# Mutating a nanobody against a DUF3849 domain-containing protein

The target is a DUF3849 domain-containing protein from a Peptococcaceae bacterium.

Target sequence: MIKELYRHSMDYADKNGARSHWMDSAALNQECARAIEAAIKDSNHALYRYDLLAASQKVVAEYGKERVFWVLATTLKNKDYDGRFSQDNHNWVKGFDLPSDKNLYYTVETHPAVLDGFIRTTRKVIAEQEPPKHKEPDR

Starting nanobody, numbered sequentially along the chain: QVQLQESGGGLVQPGGSLRLSCAASGTASLSGLVGWYRQAPGKERELVASISRFGFTLYAESVEGRFTISRDNVKNTLYLQMNSLKPEDTAMYYCRDFRDSSWGQGTQVTVSS

This is the structural model for those sequences.
């Protein structure tokens, strides 16, 4: 059974007797971050032409939408001054209540432009798994 | 499902060493995120060490520098090398694939003079 995403800091977990849950979630977050890197790399068809949709669908299916979003949002928060990420993705991250952990071992390390596109694509993939999309008005 | 069998536990003096093994049977493999857990009497099971399918390791603070997790994908076997053992390391040790919800019987490690 895959443990639920733990949404608090290590310090909070220690104070609340939840260190075991934090550890299990941390291991899964790290695995998820490395799986995102591998999926992006494996989706490279030629000269950096990535199939980001396939990569995104694969990792969301394997790790679930909540963990993938948590890992991506955490990554972008740690890169919040990097001008190579779109303002749209930065605004998306503001919707997360992320803990202030000092050592983030589960950030995704790949080229910023590729990662920015992967985040945008993953946001679309997950949105299509949710309640109905914006409907076109009748004419 | 993966069926896992732990071995290599025993009685050892403080400062001693043990090497635990975890073998997967049937068509099972230890190719994913896998780890070693331990459970002392009256305590919950805790993750001691994990190894990513990508080779990255994670250790509990209480064992870092003393324990080493490793995997042999050819033999489909997970290992835990335990050095500088302390009485507080006394526990039943379990290996686990993070995708699997079941636990094996474990192997007992007892550290006592």
């Amino acid at each position: 059974m895959i443990k639920e995403l733990y949404r608090h800091s290590m310090d909070y977990a220690d104070k609340n007797g939840a260190r075991s849950h934090w550890m299990d979630s941390a291991a899964l977050n790290q695995e998820c971050a490395r799986a995102i890197e591998a999926a992006i790399k494996d989706s490279n068809h030629a000269l950096y032409r990535y199939d980001l949709l396939a990569a995104s669908q694969k990792v969301v299916a394997e790790y679930g939408k909540e963990r993938v979003f948590w890992v991506l949002a955490t990554t972008l928060k740690n890169k919040d001054y990097d001008g190579r990420f779109s303002q749209d993705n930065h605004n998306w991250v503001k919707g997360f209540d992320l803990p202030s952990d000092k050592n983030l071992y589960y950030t995704v390390e790949t080229h910023p432009a590729v990662l920015d596109g992967f985040i945008r694509t993953t946001r679309k993939v997950i949105a299509e798994q949710e309640p109905p999309k914006h409907k076109e008005p009748d004419r | 499902q993966v069926q896992l069998q732990e071995s290599g536990g025993g009685l050892v003096q403080p400062g001693g060493s043990l090497r635990l093994s975890c073998a997967a049977s049937g068509t099972a493999s230890l190719s994913g995120l896998v780890g070693w857990y331990r459970q002392a009497p009256g305590k919950e099971r805790e993750l001691v060490a994990s190894i990513s399918r990508f080779g990255f390791t994670l250790y509990a603070e209480s064992v870092e520098g003393r324990f080493t997790i490793s995997r042999d994908n050819v033999k489909n076997t997970l290992y835990l090398q335990m050095n500088s053992l302390k009485p507080e390391d006394t526990a039943m040790y379990y290996c686990r694939d993070f995708r699997d919800s079941s636990w094996g019987q474990g192997t007992q490690v007892t550290v006592s003079s």

All structures and changes in binding here come from computation, and none is an experimental measurement.

## Round 1: p.Phe56Gln

With p.Phe56Gln, predicted affinity increases, and the mutant becomes the incumbent. In the binder's CDR2, Phe56 rests against target Arg34, whereas Gln56 reaches both Arg34 and Gln30. A flexible amide plausibly suits this polar stretch of helix better than a phenyl ring.

Other contacts shift too. Binder Ser52 now packs against target Glu31, and binder Phe98 against target Asp24. Binder Leu33 loses touch with Glu31, while binder Arg53 and Glu61 give up their salt bridges to target Glu31 and Arg19, respectively.

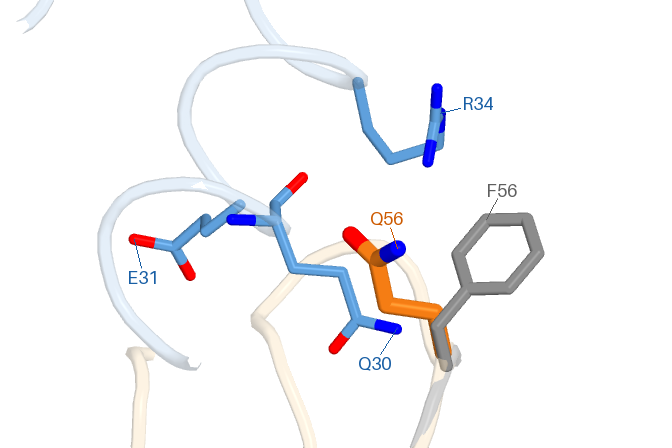
p.Phe56Gln beside target Gln30, Glu31 and Arg34, with the old side chain gray, the new one orange and target residues blue. In every panel, a dashed line is a polar contact in that particular model; the text goes by what most predictions agree on, which may be fewer bonds.

## Round 2: p.Leu33Tyr

p.Leu33Tyr comes out far behind the incumbent in the prediction. Leu33, in the binder's CDR1, makes a hydrophobic contact with target Ala27 and Leu28. The tyrosine mutant cannot be placed reliably on the target, so its contacts are unknown. My guess is that the long, rigid ring needs more room than this helix face offers.

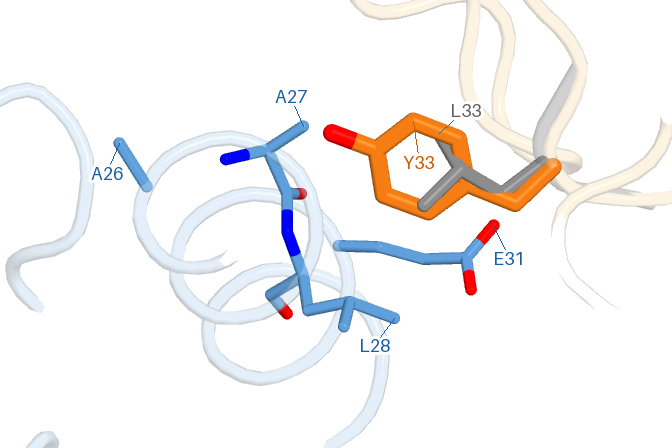
p.Leu33Tyr overlaid on the earlier pose, with target Ala26, Ala27, Leu28 and Glu31.

## Round 3: p.Ser52Leu and p.Arg99Tyr

Combining p.Ser52Leu with p.Arg99Tyr gives a much lower predicted affinity. In the incumbent, CDR2 Ser52 lies against target Glu31 and CDR3 Arg99 against target Ile2. The double mutant has no dependable binding mode. Leucine could crowd the glutamate with a greasy side chain, but the tyrosine could also be responsible.

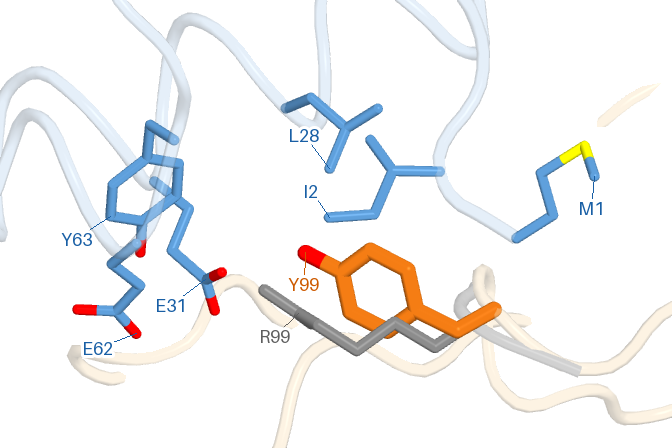
p.Arg99Tyr overlaid on the earlier pose, with target Met1, Ile2, Leu28, Glu31, Glu62 and Tyr63.

## Round 4: p.Phe54Leu and p.Tyr59Lys

The design carrying p.Phe54Leu and p.Tyr59Lys is expected to be a far weaker binder. Both positions are in CDR2. Phe54 covers target Glu31, Arg34, Ala35 and Ala38, while Tyr59 only grazes target Met23. With no trustworthy complex to inspect, I suspect the loss of the more heavily engaged phenyl ring, although the new lysine is not cleared.

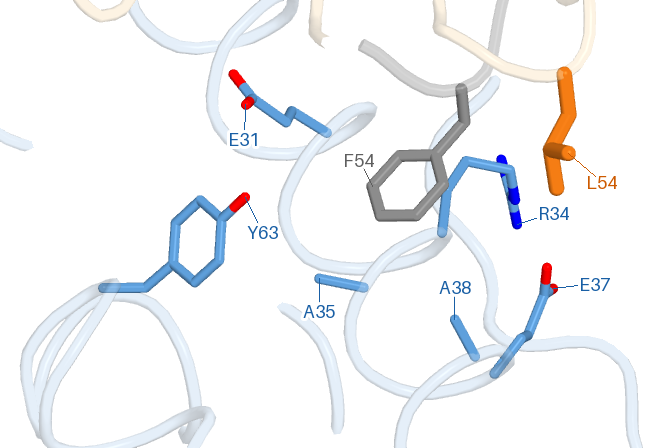
p.Phe54Leu among target Glu31, Arg34, Ala35, Glu37, Ala38 and Tyr63.

## Round 5: p.Phe54Gly and p.Gln56Phe

Together, p.Phe54Gly and p.Gln56Phe are markedly inferior by the score. Glycine removes the ring that covers the target helix from Glu31 to Ala38, and phenylalanine replaces the amide lying against target Gln30 and Arg34. The prediction finds no convincing pose. The starting design does dock with Phe56, which points toward Gly54, though the reversion probably adds to the cost.

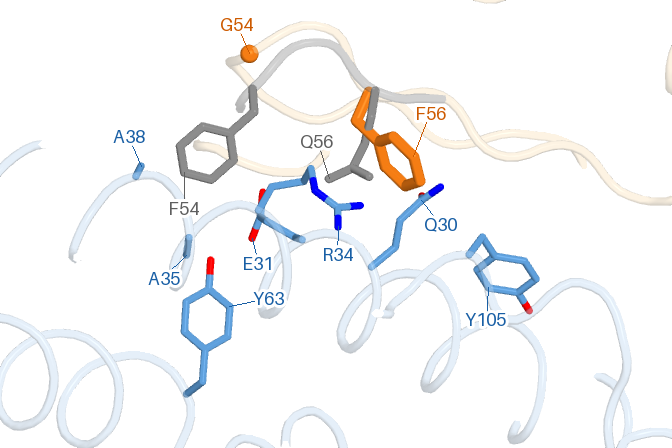
p.Phe54Gly and p.Gln56Phe overlaid on the earlier pose, near target Gln30, Glu31, Arg34, Ala35 and Ala38.

## Round 6: p.Ser101Asp

p.Ser101Asp leaves predicted affinity about the same, so the incumbent stays. Ser101 in CDR3 has no persistent contact with the target, and Asp101 merely brushes target Met1. Meanwhile, binder Arg96 forms a salt bridge with target Asp24, and binder Phe98 loses its packing on that residue. The trade seems to bring no net benefit.

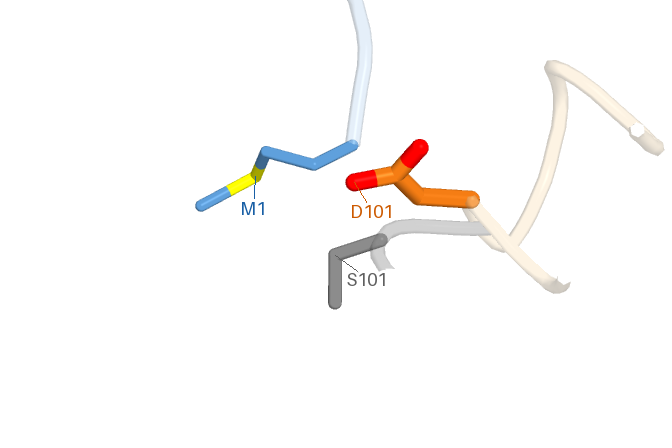
p.Ser101Asp near target Met1.

## Round 7: p.Leu33Phe and p.Phe54Arg

Predicted affinity decreases sharply with p.Leu33Phe and p.Phe54Arg, and no credible complex emerges. Binder position 33 again takes a ring where leucine fits against target Ala27 and Leu28. Binder position 54 exchanges its ring for a positive charge, beside target Arg34 and the nonpolar Ala35 and Ala38. Crowding at the first site or poor charge matching at the second could each explain the result.

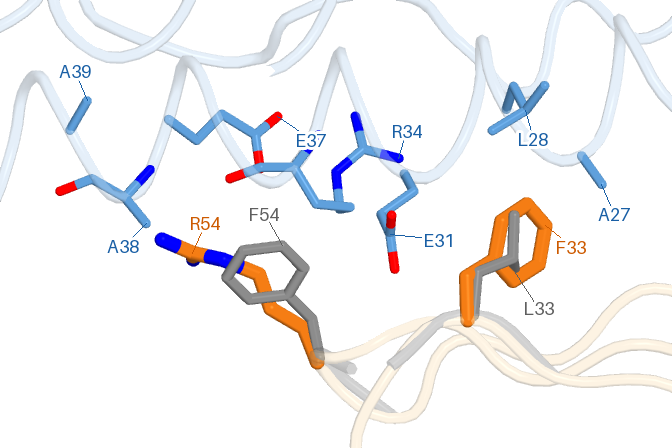
p.Leu33Phe and p.Phe54Arg overlaid on the earlier pose, near target Ala27, Leu28, Glu31, Arg34 and Ala38.

## Round 8: p.Ser52Gly and p.Ser101Asp

The pair p.Ser52Gly and p.Ser101Asp comes out ahead in the prediction, and both mutations join p.Phe56Gln in the new incumbent. Where binder Ser52 presses against target Glu31, Gly52 hardly meets it. That glutamate now accepts a hydrogen bond from binder Gln56 and regains its packing with binder Leu33. Binder Asp101 makes no lasting target contact, and target Asp24 again swaps binder Phe98 for a salt bridge with binder Arg96.

Since p.Ser101Asp alone produces that swap without a gain, the glycine is the likely source of the improvement, alone or in concert with the aspartate. Removing the serine side chain may let Glu31 settle among better partners.

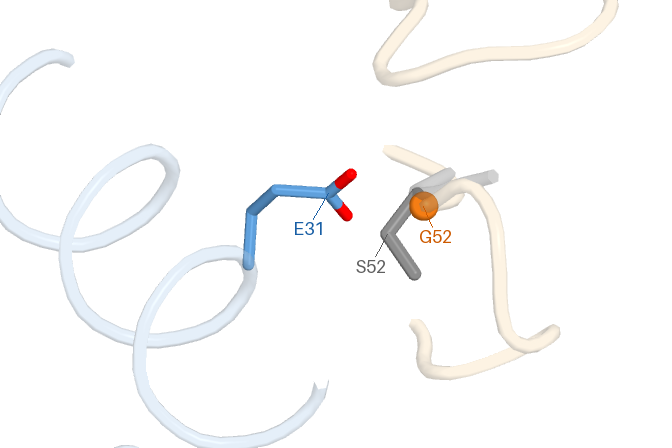
p.Ser52Gly next to target Glu31.

## Round 9: p.Arg53Ser and p.Phe54Tyr

With p.Arg53Ser and p.Phe54Tyr, the design is roughly level with the incumbent by the score and is not kept. CDR2 Arg53 makes a backbone hydrogen bond to target Glu31 and a salt bridge to target Glu62. Ser53 keeps the backbone bond, loses the bridge and adds a side-chain hydrogen bond to Glu31. Binder Tyr54 covers target Arg34, Ala35 and Ala38 just as phenylalanine does, so the main features of this loop appear to survive.

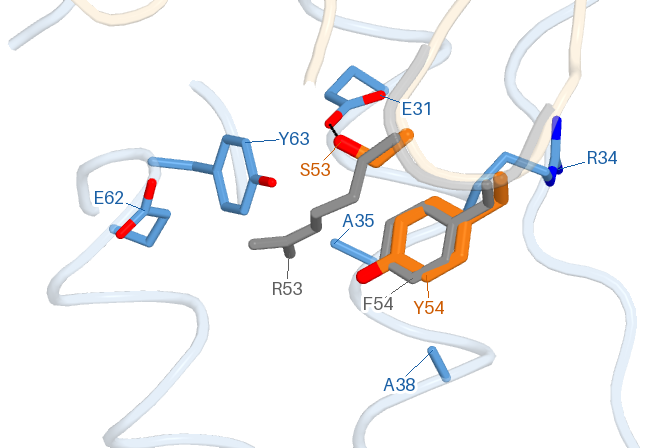
p.Arg53Ser and p.Phe54Tyr with target Glu31, Arg34, Ala35, Ala38, Glu62 and Tyr63.

## Round 10: p.Arg96Asn

p.Arg96Asn makes little difference to predicted affinity, and the incumbent is retained. The salt bridge from CDR3 Arg96 to target Asp24 disappears, and the shorter, neutral asparagine only skims target Met1. Binder Phe98 resumes packing on Asp24. This reverses the trade in round 6 and suggests that either arrangement serves about equally well.

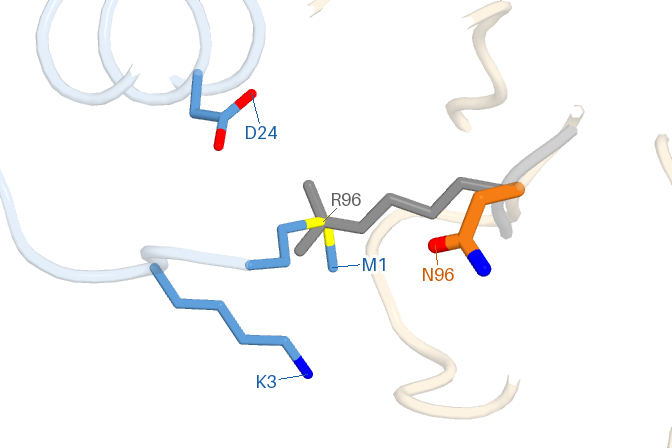
p.Arg96Asn with target Met1, Lys3 and Asp24.

## Round 11: p.Gly52Tyr and p.Gln56Tyr

Introducing p.Gly52Tyr and p.Gln56Tyr yields what is expected to be a much weaker binder, with no well-defined pose. Binder Gly52 leaves space beside target Glu31, while binder Gln56 hydrogen-bonds to that glutamate and lies along target Gln30 and Arg34. Large rings could both fill the space and disrupt the polar contact. That would agree with rounds 1 and 8, but neither tyrosine is tested alone.

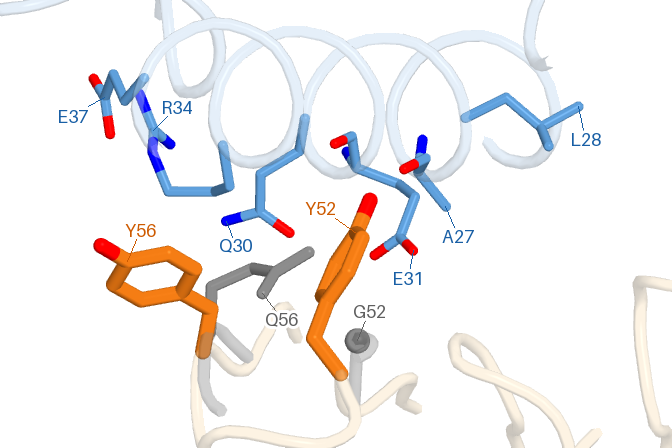
p.Gly52Tyr and p.Gln56Tyr overlaid on the earlier pose, near target Ala27, Gln30, Glu31 and Arg34.

## Round 12: p.Phe54Tyr

On its own, p.Phe54Tyr is about even with the incumbent in the prediction, and phenylalanine stays. Either ring packs against target Arg34, Ala35 and Ala38, with no evident role for the hydroxyl. Small alanines leave a shallow surface that a flat ring can cover, and an arginine's long side chain can lie alongside. An aromatic residue therefore looks like the useful feature at binder position 54.

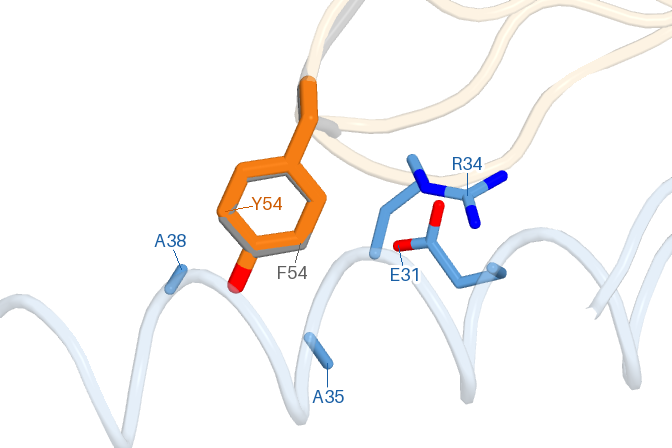
p.Phe54Tyr with target Glu31, Arg34, Ala35 and Ala38.

## Round 13: p.Ser50Glu

Predicted affinity is far lower for p.Ser50Glu. Ser50 in CDR2 has only a glancing contact with target Ala27, yet the mutant loses any reliable docking. Glutamate may be too long for the gap, and it would bring negative charge toward a helix that already carries Asp24 and Glu31. A residue that makes little contact can still have little room to grow.

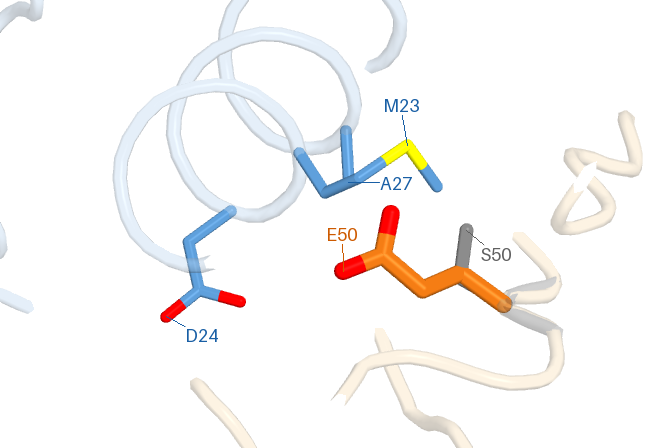
p.Ser50Glu overlaid on the earlier pose, with target Met23, Asp24 and Ala27.

## Round 14: p.Arg53Lys and p.Arg99Asn

p.Arg53Lys with p.Arg99Asn leaves the predicted affinity essentially unchanged, and neither is carried forward. Binder Lys53 preserves the backbone hydrogen bond to target Glu31 but, despite its charge, not the salt bridge to target Glu62. At binder position 99, arginine and asparagine alike make only faint contact with target Met1. Taken with round 9, this suggests that the Glu62 bridge is dispensable.

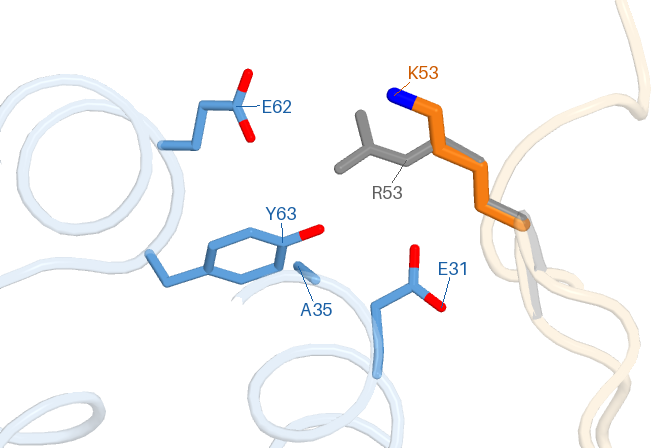
p.Arg53Lys with target Glu31, Ala35, Glu62 and Tyr63.

## Round 15: p.Leu33Trp

p.Leu33Trp falls far behind in the prediction. The incumbent's Leu33 nestles against target Ala27, Leu28 and Glu31, whereas the tryptophan mutant has no position on the target that can be trusted. Tyrosine and tryptophan each cause a large drop as single mutations, so the simplest reading is that this site is too tight for a big ring.

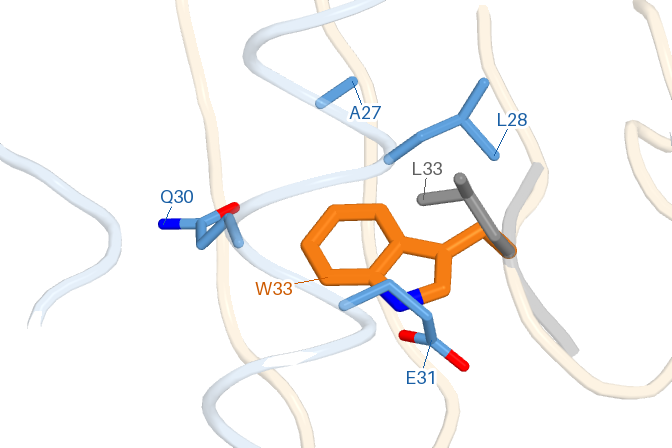
p.Leu33Trp overlaid on the earlier pose, with target Ala27, Leu28, Gln30 and Glu31.

## Round 16: p.Thr57Ile

By the score, p.Thr57Ile is comparable to the incumbent and does not replace it. CDR2 Thr57 hydrogen-bonds to target Gln30 through its backbone, and isoleucine does the same. Exchanging the hydroxyl for more hydrocarbon adds no target contact, which probably explains the flat result.

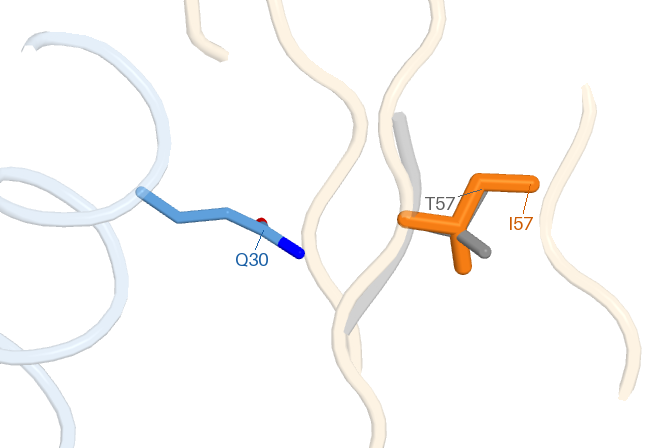
p.Thr57Ile near target Gln30.

## Round 17: p.Thr57Leu

p.Thr57Leu is expected to bind about as well as the incumbent, which stays in place. The backbone hydrogen bond to target Gln30 persists, although binder Leu33 loses its packing on target Ala27. Leucine lacks the beta branch of threonine and isoleucine, so even that feature seems unnecessary here.

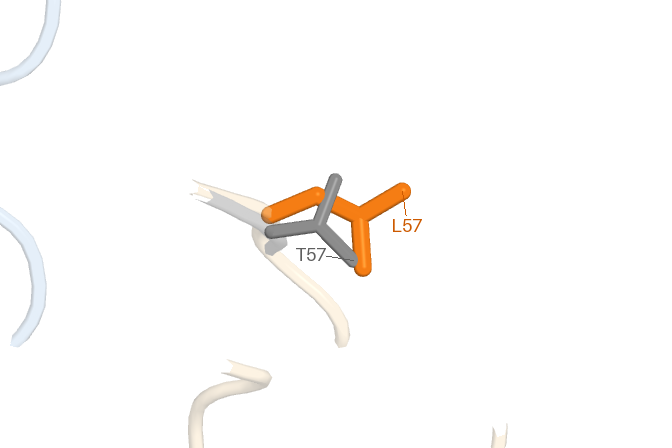
Close-up of p.Thr57Leu, with no target residue near enough to be drawn.

## Round 18: p.Gly52Pro and p.Leu58Pro

The combination of p.Gly52Pro and p.Leu58Pro is greatly inferior by the score. Binder Gly52 sits lightly beside target Glu31, while CDR2 Leu58 packs against target Met23, Ala26, Ala27 and Tyr105. The mutant's binding mode is unresolved. Proline restricts the backbone and lacks an amide hydrogen, so either substitution could distort CDR2, and the second also removes a well-engaged hydrophobic side chain.

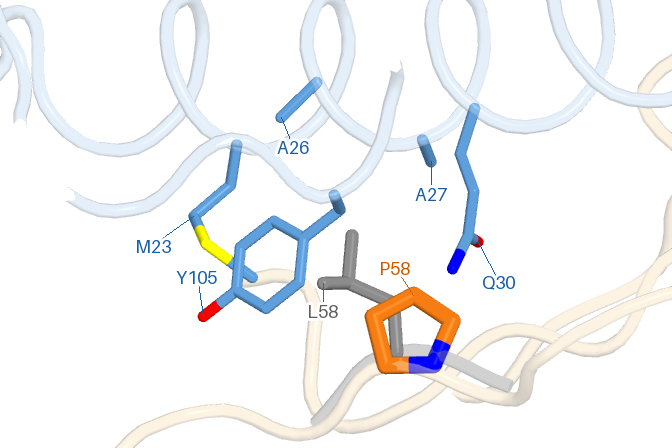
p.Leu58Pro overlaid on the earlier pose, with target Met23, Ala26, Ala27, Gln30 and Tyr105.

## What the predictions favor against this target

The best design overall is the round 8 incumbent, carrying p.Ser52Gly, p.Phe56Gln and p.Ser101Asp. Its predicted affinity is much higher than that of the starting nanobody, and its interface is modelled with confidence.

Final sequence: QVQLQESGGGLVQPGGSLRLSCAASGTASLSGLVGWYRQAPGKERELVASIGRFGQTLYAESVEGRFTISRDNVKNTLYLQMNSLKPEDTAMYYCRDFRDDSWGQGTQVTVSS

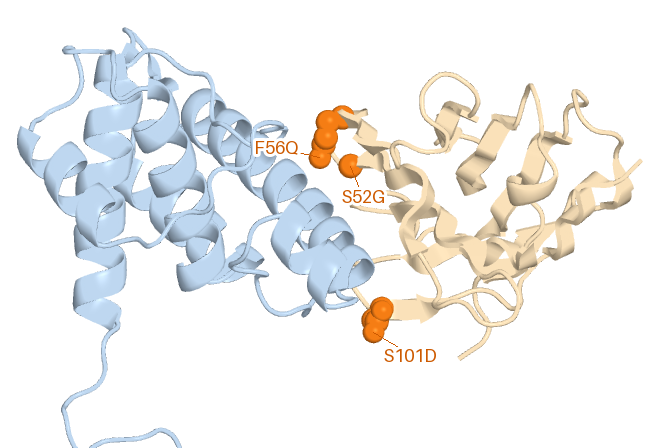
The final complex, with the target pale blue, the binder pale orange and side chains that differ from the start as orange spheres.

The modelled interface runs mainly along the target's helical surface from Ser20 to Ala38. At one end, binder framework residues Glu44 and Arg45 meet target Ser20, binder Leu47 packs against target Met23, and binder Tyr37 hydrogen-bonds to target Asp24. These are never mutated, so their preferences remain open, as do those of binder Phe98 against target Leu28.

Along the rest of that surface, the predictions favor leucine at binder position 33, against target Ala27 and Leu28, and phenylalanine or tyrosine at binder position 54, over target Arg34, Ala35 and Ala38. Binder Leu58 also looks worth keeping, though it is only tested in a pair. Around target Glu31, they favor glycine at binder position 52 and the polar glutamine at 56. Binder positions 53 and 57 hydrogen-bond through the backbone and accept the side chains tried, while the salt bridges from binder Arg53 and Arg96 appear optional.

The clearest things to avoid are large rings at binder position 33 and glutamate in place of the small Ser50. On the less direct evidence of paired mutations, the predictions also disfavor bulk at 52, loss of the ring at 54, and proline at 52 or 58.